Side-chain substitutions in a minibinder against chorismate mutase

The target was a chorismate mutase from Streptomycetaceae, possibly a single domain of the full protein. Its binding site lay along helices and adjoining loops, where exposed leucine and methionine side chains sat among charged residues.

Target sequence: MNTVTSPVNHAPSRIAPKAGETAEPLTAEPLTKEAAEAVIAEARGRIDALDAEILDAVRRRIATSAEVQAARIAVGGPRLSLTREMEILDRYRAQLGGPGTEVAMLLLELCRGRV

Starting sequence of the 69-residue binder: SIEEIEDFLEEIREALEGGEGEVNIEAAKEILEDEDFEEALWEYRYSPGYKDLQRRAYYLMDRIIELQQ

Here is the predicted structure of the unmutated complex.
Amino acid sequence: MNTVTSPVNHAPSRIAPKAGETAEPLTAEPLTKEAAEAVIAEARGRIDALDAEILDAVRRRIATSAEVQAARIAVGGPRLSLTREMEILDRYRAQLGGPGTEVAMLLLELCRGRV
Amino acid sequence: SIEEIEDFLEEIREALEGGEGEVNIEAAKEILEDEDFEEALWEYRYSPGYKDLQRRAYYLMDRIIELQQ
């Protein structure tokens, strides 16, 4: 029941240092195309699972931020805390660099976003 | 109002550009803590253009972070 178990094992070659006309495997026992495709498929499955975790965390963050906002409204009116938001940007930048700042900006927009 | 928000953003930007090595990070942070600025942003939050102003504030915050490194 696998779709990749074609055991035909002539080493069709991929190009290397100038051995021929078409691409040849550079190695005598390279990762076959089928083996490479299986590695890719497996890794993509793990990436999809990580993306699901990330999306779930973002949704929970949005819900939690709404709780914070509701509490602040309840005690006398809402205020943004730009200092708190800067702390969050700082944390993301520290871990992920400039792209981390962009991630944090989008998360903050989602958490205060008006639909 | 948008004019108030833009004035605050410009004050932050000017503090961070400071001329000859006189970037004033503390002044920029104090403007971010100004209650009138936070209130103006909060009141504007449903208006067209809010997202752009908010992003400008975030990019100025990122500049502060970068300058403190």
């Amino acid at each position: 029941m696998n779709t990749v178990t074609s055991p035909v094992n002539h080493a069709p070659s991929r190009i290397a240092p100038k051995a021929g006309e078409t691409a040849e495997p550079l190695t005598a026992e390279p990762l076959t195309k089928e083996a490479a495709e299986a590695v890719i498929a497996e890794a993509r499955g793990r990436i999809d699972a990580l993306d699901a975790e990330i999306l779930d965390a973002v949704r929970r963050r949005i819900a939690t931020s709404a709780e914070v906002q509701a509490a602040r409204i309840a005690v006398g009116g809402p205020r943004l805390s730009l200092t708190r938001e800067m702390e969050i940007l700082d944390r993301y930048r520290a871990q992920l660099g400039g792209p981390g700042t962009e991630v944090a900006m989008l998360l903050l927009e989602l958490c205060r976003g008006r639909v | 109002s948008i004019e108030e928000i833009e004035d605050f953003l410009e004050e932050i930007r000017e503090a961070l550009e400071g001329g000859e090595g006189e970037v004033n990070i503390e002044a920029a942070k104090e403007i971010l803590e100004d209650e009138d600025f936070e209130e103006a942003l909060w009141e504007y939050r449903y208006s067209p253009g809010y997202k752009d102003l908010q992003r400008r504030a975030y990019y100025l915050m990122d500049r502060i972070i970068e300058l403190q490194q």

All structures and binding outcomes described here were computed, and none was measured. Each variant was made from, and compared with, the best design up to that point, termed the parent.

1. Arg45Glu reversed a charge in binder helix 3, where the arginine had only grazed target Arg114. The variant was predicted to bind more weakly and was discarded. Glu45 formed a salt bridge with Arg114, but binder Trp42 lost its packing against target Pro78 and Leu80, and binder Glu66 lost its salt bridge to target Arg93. These losses may have outweighed the new ion pair.

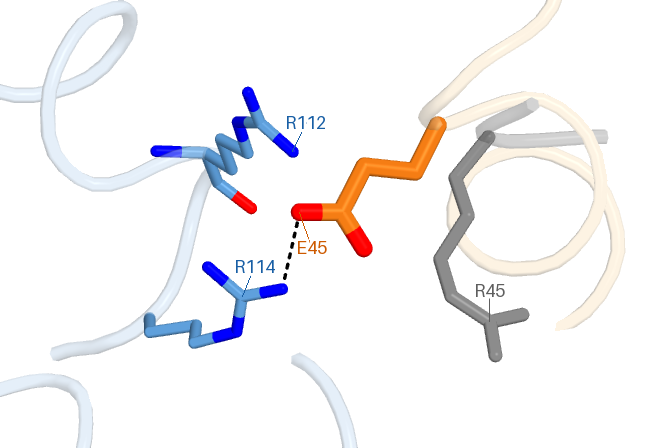
Arg45Glu near target Arg112 and Arg114, with the old side chain in gray, the new one in orange and target residues in blue. Here and below, any dashes link polar atoms that lie close in one sampled model; the discussion ignores those that don't recur across predictions.

2. Ile65Tyr replaced a helix 4 residue that rested against target Met86, Leu89, Asp90 and Arg93. The mutation was expected to reduce affinity, so isoleucine stayed. The complex could not be modelled reliably, leaving the tyrosine's contacts unknown, although its ring may have been too large for the space.

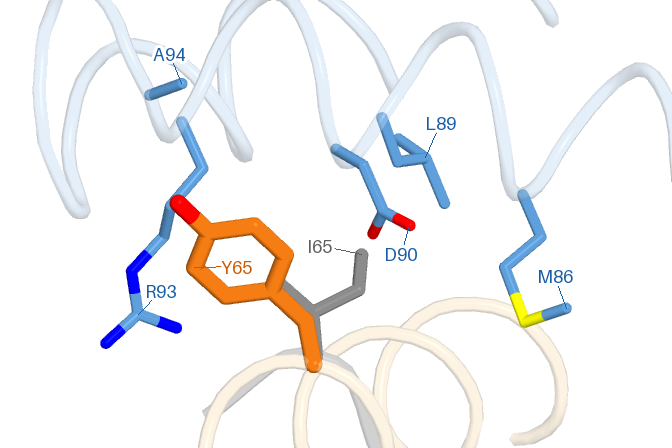
Ile65Tyr with target Met86, Leu89, Asp90, Arg93 and Ala94.

3. Ala57Leu enlarged a helix 4 residue that had made no consistent contact with the target. This variant outperformed the parent in silico and replaced it. Leu57 reached target Leu82, and binder Met61 gained contact with target Glu85, while binder Glu35 and Leu41 parted from target Arg79 and Leu80, respectively. More complete burial of the hydrophobic Leu82 probably repaid those losses.

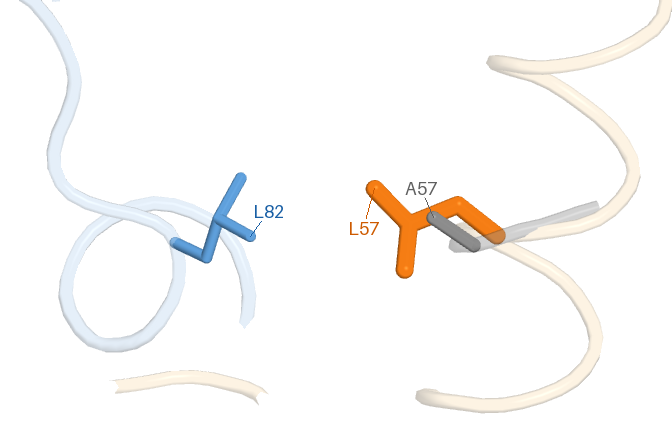
Ala57Leu beside target Leu82.

4. Tyr58Leu removed a helix 4 ring that hydrogen-bonded to target Glu85 and lay against Glu85, Leu89, Met105 and Leu108. The change was predicted to impair binding severely and was rejected. Of these partners, Leu58 kept only Met105 and Leu108. The position appeared to need a side chain able to span the hydrophobic patch and donate a hydrogen bond at its edge.

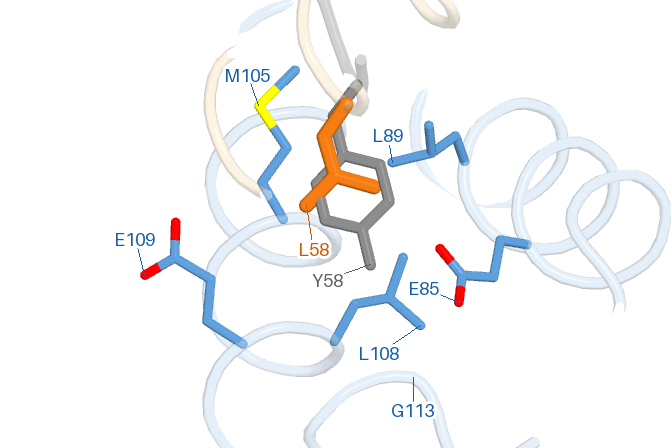
Tyr58Leu among target Glu85, Leu89, Met105, Leu108, Glu109 and Gly113.

5. Arg55Phe, also in helix 4, replaced a salt-bridge partner of target Glu109. Predicted affinity was essentially unchanged, and the parent was kept. Phe55 lay against target Met105, Leu106 and Glu109; elsewhere, binder Gln54 gained contact with target Arg112 and binder Tyr59 lost its hydrogen bond to target Glu102. Nonpolar packing seemed to compensate for the polar interactions given up.

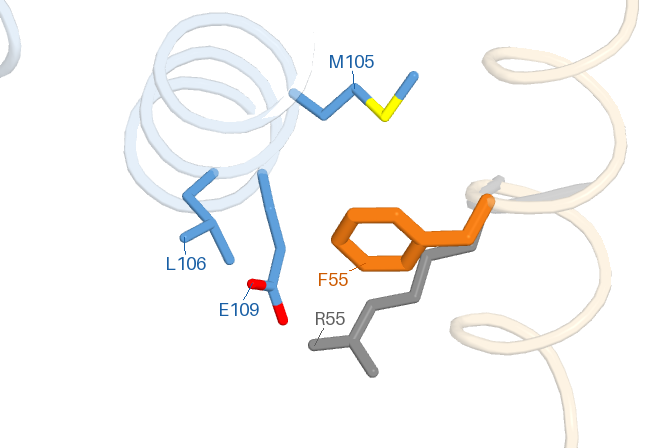
Arg55Phe with target Met105, Leu106 and Glu109.

6. Tyr59His altered a helix 4 residue that hydrogen-bonded to target Glu102 and touched Met105. The variant performed much like the parent in silico and was not adopted. His59 retained the Met105 contact alone, suggesting that the hydrogen bond contributed little.

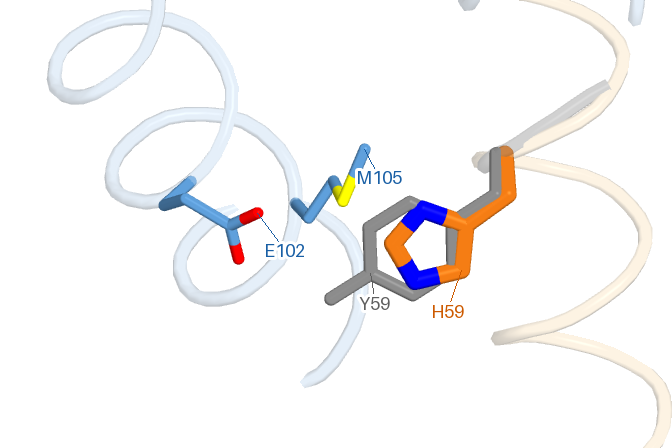
Tyr59His near target Glu102 and Met105.

7. Met61Ile put a branched side chain in helix 4, where methionine had contacted target Leu82, Glu85, Met86 and Leu89. Weaker binding was predicted, and methionine was retained. Ile61 reached only Met86 and Leu89, and binder Lys29 and Ile64 both lost contact with Met86, although binder Leu41 regained target Leu80. The shorter, stiffer isoleucine probably filled this surface less completely.

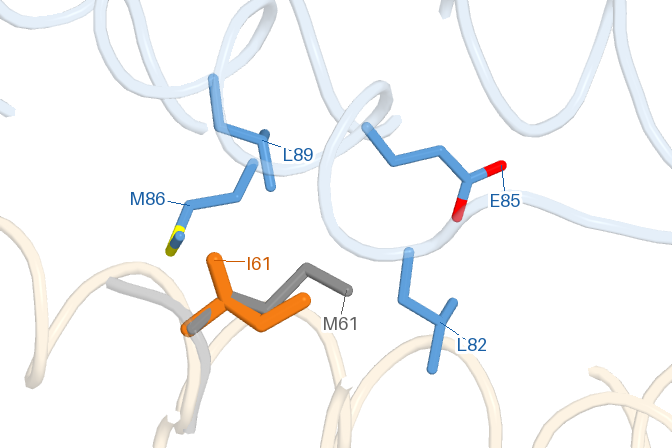
Met61Ile with target Leu82, Glu85, Met86 and Leu89.

8. Gln54Lys, Tyr58Asn and Ile65Gln were introduced together in helix 4. Gln54 had brushed target Leu108, Glu109 and Arg112, Tyr58 had stretched from target Glu85 across the hydrophobic patch, and Ile65 had met target Met86, Leu89 and Asp90. The combination was expected to reduce affinity greatly and was dropped. No dependable binding geometry emerged. Replacing two packing residues with polar amides was a plausible cause, but the individual effects could not be separated.

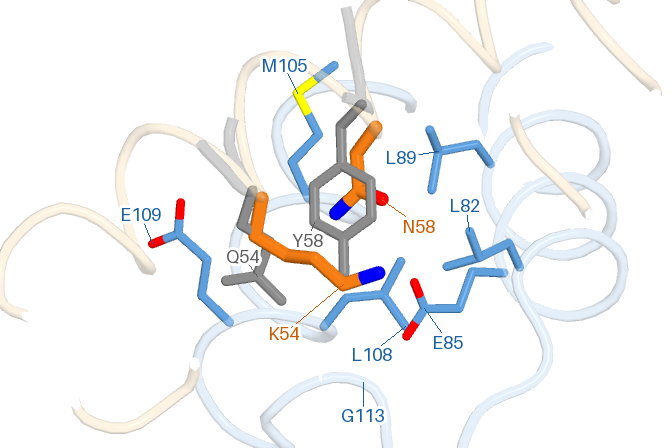
Tyr58Asn and Gln54Lys, superimposed on the parent's pose, with target Leu82, Glu85, Leu89, Met105, Leu108, Glu109 and Gly113.

9. Glu38Asn shortened a helix 3 residue that lay against target Leu80 and Leu82 and hydrogen-bonded to the Leu82 backbone. The variant underperformed in silico and was set aside. Asn38 kept only the packing against Leu82, while binder Leu41 gained target Leu80 and binder Met61 lost target Glu85. A short polar amide may have offered these leucines too little nonpolar surface.

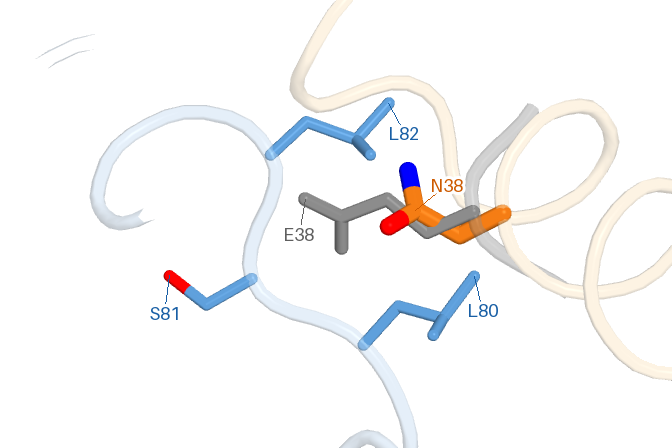
Glu38Asn beside target Leu80, Ser81 and Leu82.

10. Met61Gly removed the helix 4 side chain that spanned target Leu82, Glu85, Met86 and Leu89. This variant was predicted to bind far more weakly and was not pursued. Its placement on the target was uncertain. Glycine presumably left a gap in the interface, and its flexibility may also have destabilized the helix.

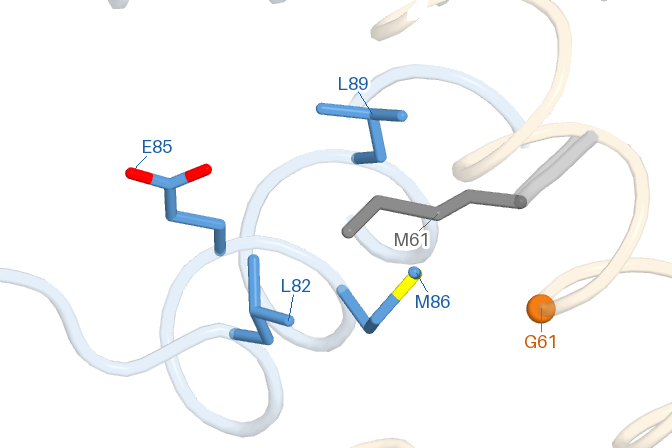
Met61Gly with target Leu82, Glu85, Met86 and Leu89.

11. Glu38Thr, Met61Tyr and Ile64Val jointly changed the helix 3 contact with target Leu80 and Leu82, the broadly packed methionine, and a helix 4 contact with target Met86. They were predicted to impair binding sharply, and none was kept. The binder shifted: Thr38 still touched both leucines, but Tyr61 met only Met86, and Val64 had no stable partner. Binder Lys29 and Leu32 lost their packing, while binder Gln54 and Arg55 moved onto target Met105 and binder Leu57 onto Met86. A bulky ring at position 61 could have forced the shift, though it was never tested alone.

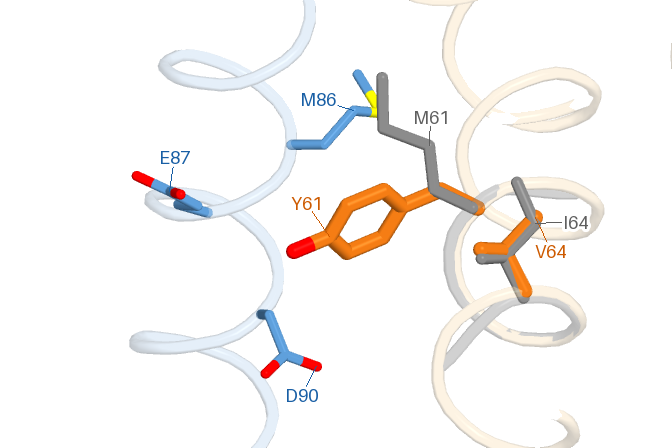
Met61Tyr and Ile64Val, with the parent superimposed on the variant's pose, near target Met86, Glu87 and Asp90.

12. Gln54Lys alone placed a positive charge in helix 4, where glutamine had lightly touched target Leu108, Glu109 and Arg112. The mutation was expected to enhance affinity and was carried forward. Lys54 formed a salt bridge with target Glu85, the likely source of the gain. This result also suggested that the changes at positions 58 and 65 had been the liability in variant 8.

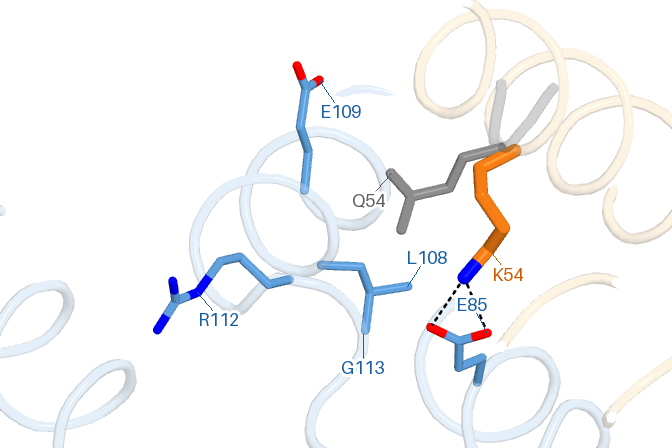
Gln54Lys with target Glu85, Leu108, Glu109, Arg112 and Gly113.

13. Tyr58Trp enlarged the helix 4 ring that hydrogen-bonded to target Glu85 and covered Leu89, Met105 and Leu108. Computed binding stayed about level, so tyrosine remained. Trp58 preserved the hydrogen bond and the hydrophobic contacts, and also reached target Glu109. Unlike leucine, both aromatics combine a broad face with a hydrogen-bond donor, which probably explained their equivalence.

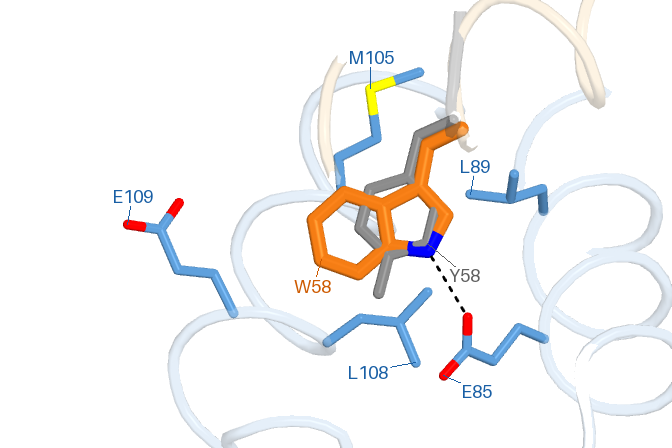
Tyr58Trp among target Glu85, Leu89, Met105, Leu108 and Glu109.

14. Tyr59Arg replaced the helix 4 tyrosine that engaged target Glu102 and Met105. No appreciable change in affinity was predicted, and the parent stood. Like histidine, arginine touched Met105 without the hydrogen bond to Glu102, again implying a tolerant position.

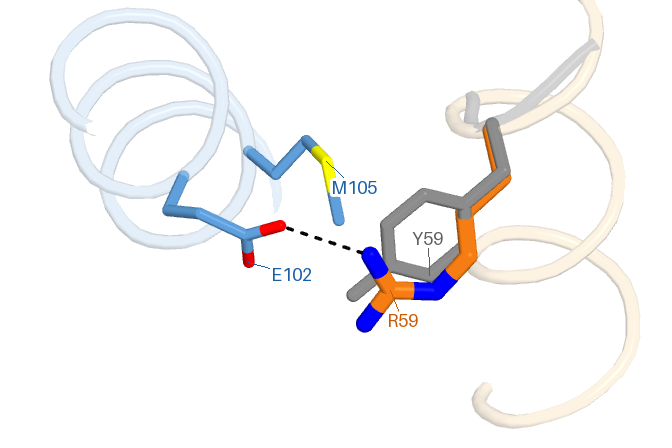
Tyr59Arg near target Glu102 and Met105.

15. Lys51Arg exchanged basic residues in helix 4, where lysine had packed and formed a salt bridge with target Glu109. The variant roughly matched the parent in silico and was not retained. Arg51 made the same interactions, so either cation appeared adequate.

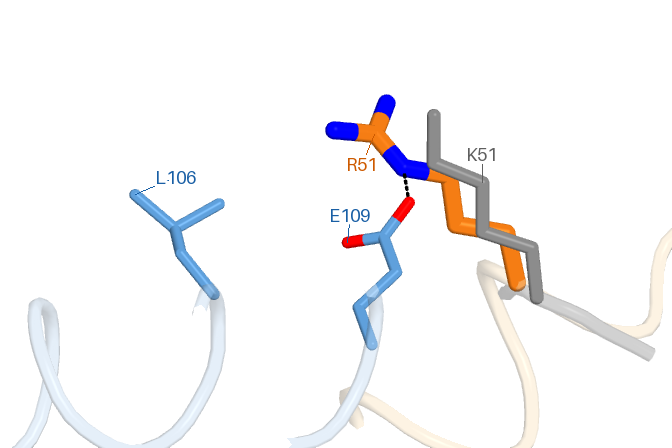
Lys51Arg with target Leu106 and Glu109.

16. Glu38Ile in helix 3 was combined with Tyr59Arg and Glu66Gln in helix 4. Glu38 had contacted target Leu80 and Leu82, Tyr59 had engaged target Glu102 and Met105, and Glu66 had scarcely reached target Arg93. The variant was predicted to bind more tightly and became the parent. Ile38 lay against both leucines without the backbone hydrogen bond, Arg59 made no persistent contact, and Gln66 settled against Arg93. Because Tyr59Arg alone had been neutral, the gain plausibly came from a better hydrophobic match at position 38, the packing at position 66, or both.

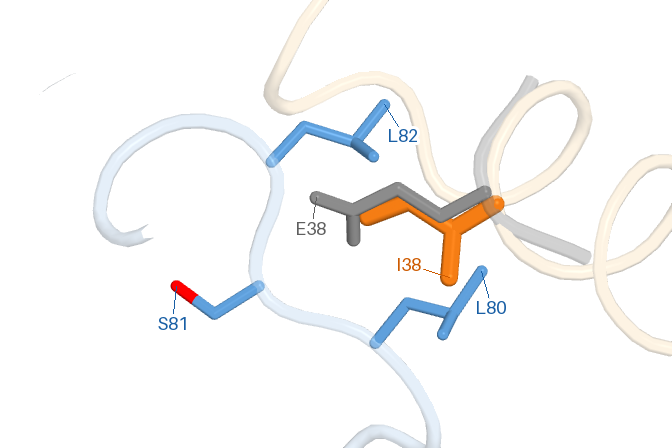
Glu38Ile beside target Leu80, Ser81 and Leu82.

17. Glu20His and Ser47Glu changed binder loop residues with no regular target contact, and were accompanied by Lys51Arg at the salt bridge to target Glu109. Predicted binding was about the same, and the mutations were not adopted. His20 and Glu47 remained unengaged and Arg51 maintained the salt bridge, consistent with the neutral result. Binder Ile38 lost contact with target Leu80 at no evident cost.

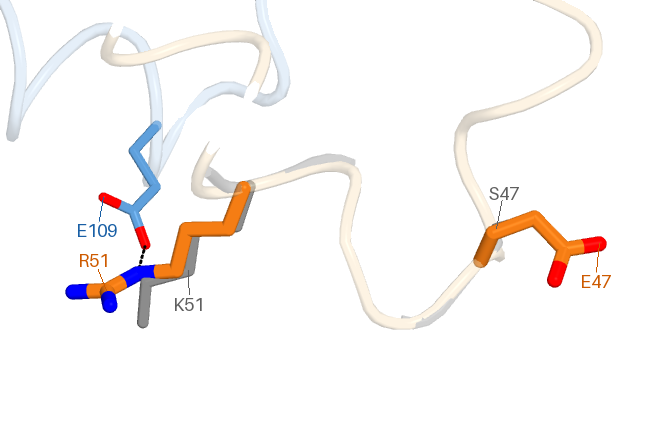
Lys51Arg and Ser47Glu with target Glu109.

The best design was variant 16, which carried Glu38Ile, Gln54Lys, Ala57Leu, Tyr59Arg and Glu66Gln. Its interface was modelled with confidence, and it was predicted to bind far more tightly than the starting design.

Final sequence: SIEEIEDFLEEIREALEGGEGEVNIEAAKEILEDEDFIEALWEYRYSPGYKDLKRRLYRLMDRIIQLQQ

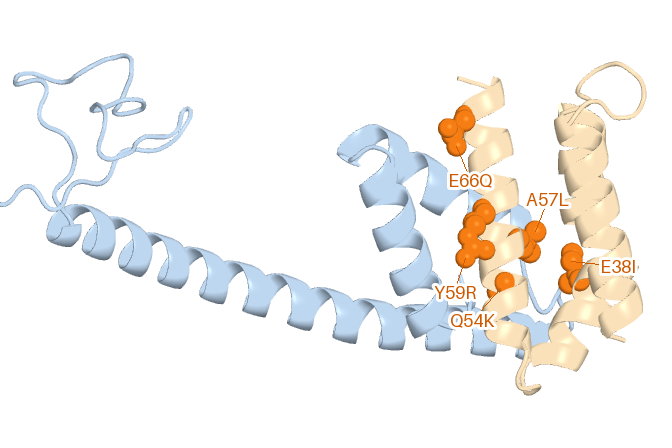
The final complex, with the target in pale blue, the binder in pale orange and side chains that differ from the start as orange spheres.

Overall, the predictions favored a binder whose helix 4 covered the target's hydrophobic surface with closely fitting side chains. These were leucine at position 57 against target Leu82, methionine at 61 across Leu82, Met86 and Leu89, and isoleucine at 65 against Met86 and Leu89. Position 58 suited tyrosine or tryptophan, which covered target Leu89, Met105 and Leu108 while hydrogen-bonding to Glu85. Around this core, the predictions favored lysine at binder position 54 to pair with Glu85, and accepted either lysine or arginine at 51 opposite target Glu109. Binder Ile38 and Gln66 were supported only as part of a combination, whereas positions 55 and 59 tolerated quite different side chains. The changes to avoid, according to the models, were smaller, nonaromatic residues at 58, shorter side chains at 61, tyrosine at 65, asparagine at 38 and glutamate at 45, where a new salt bridge came with the loss of existing contacts.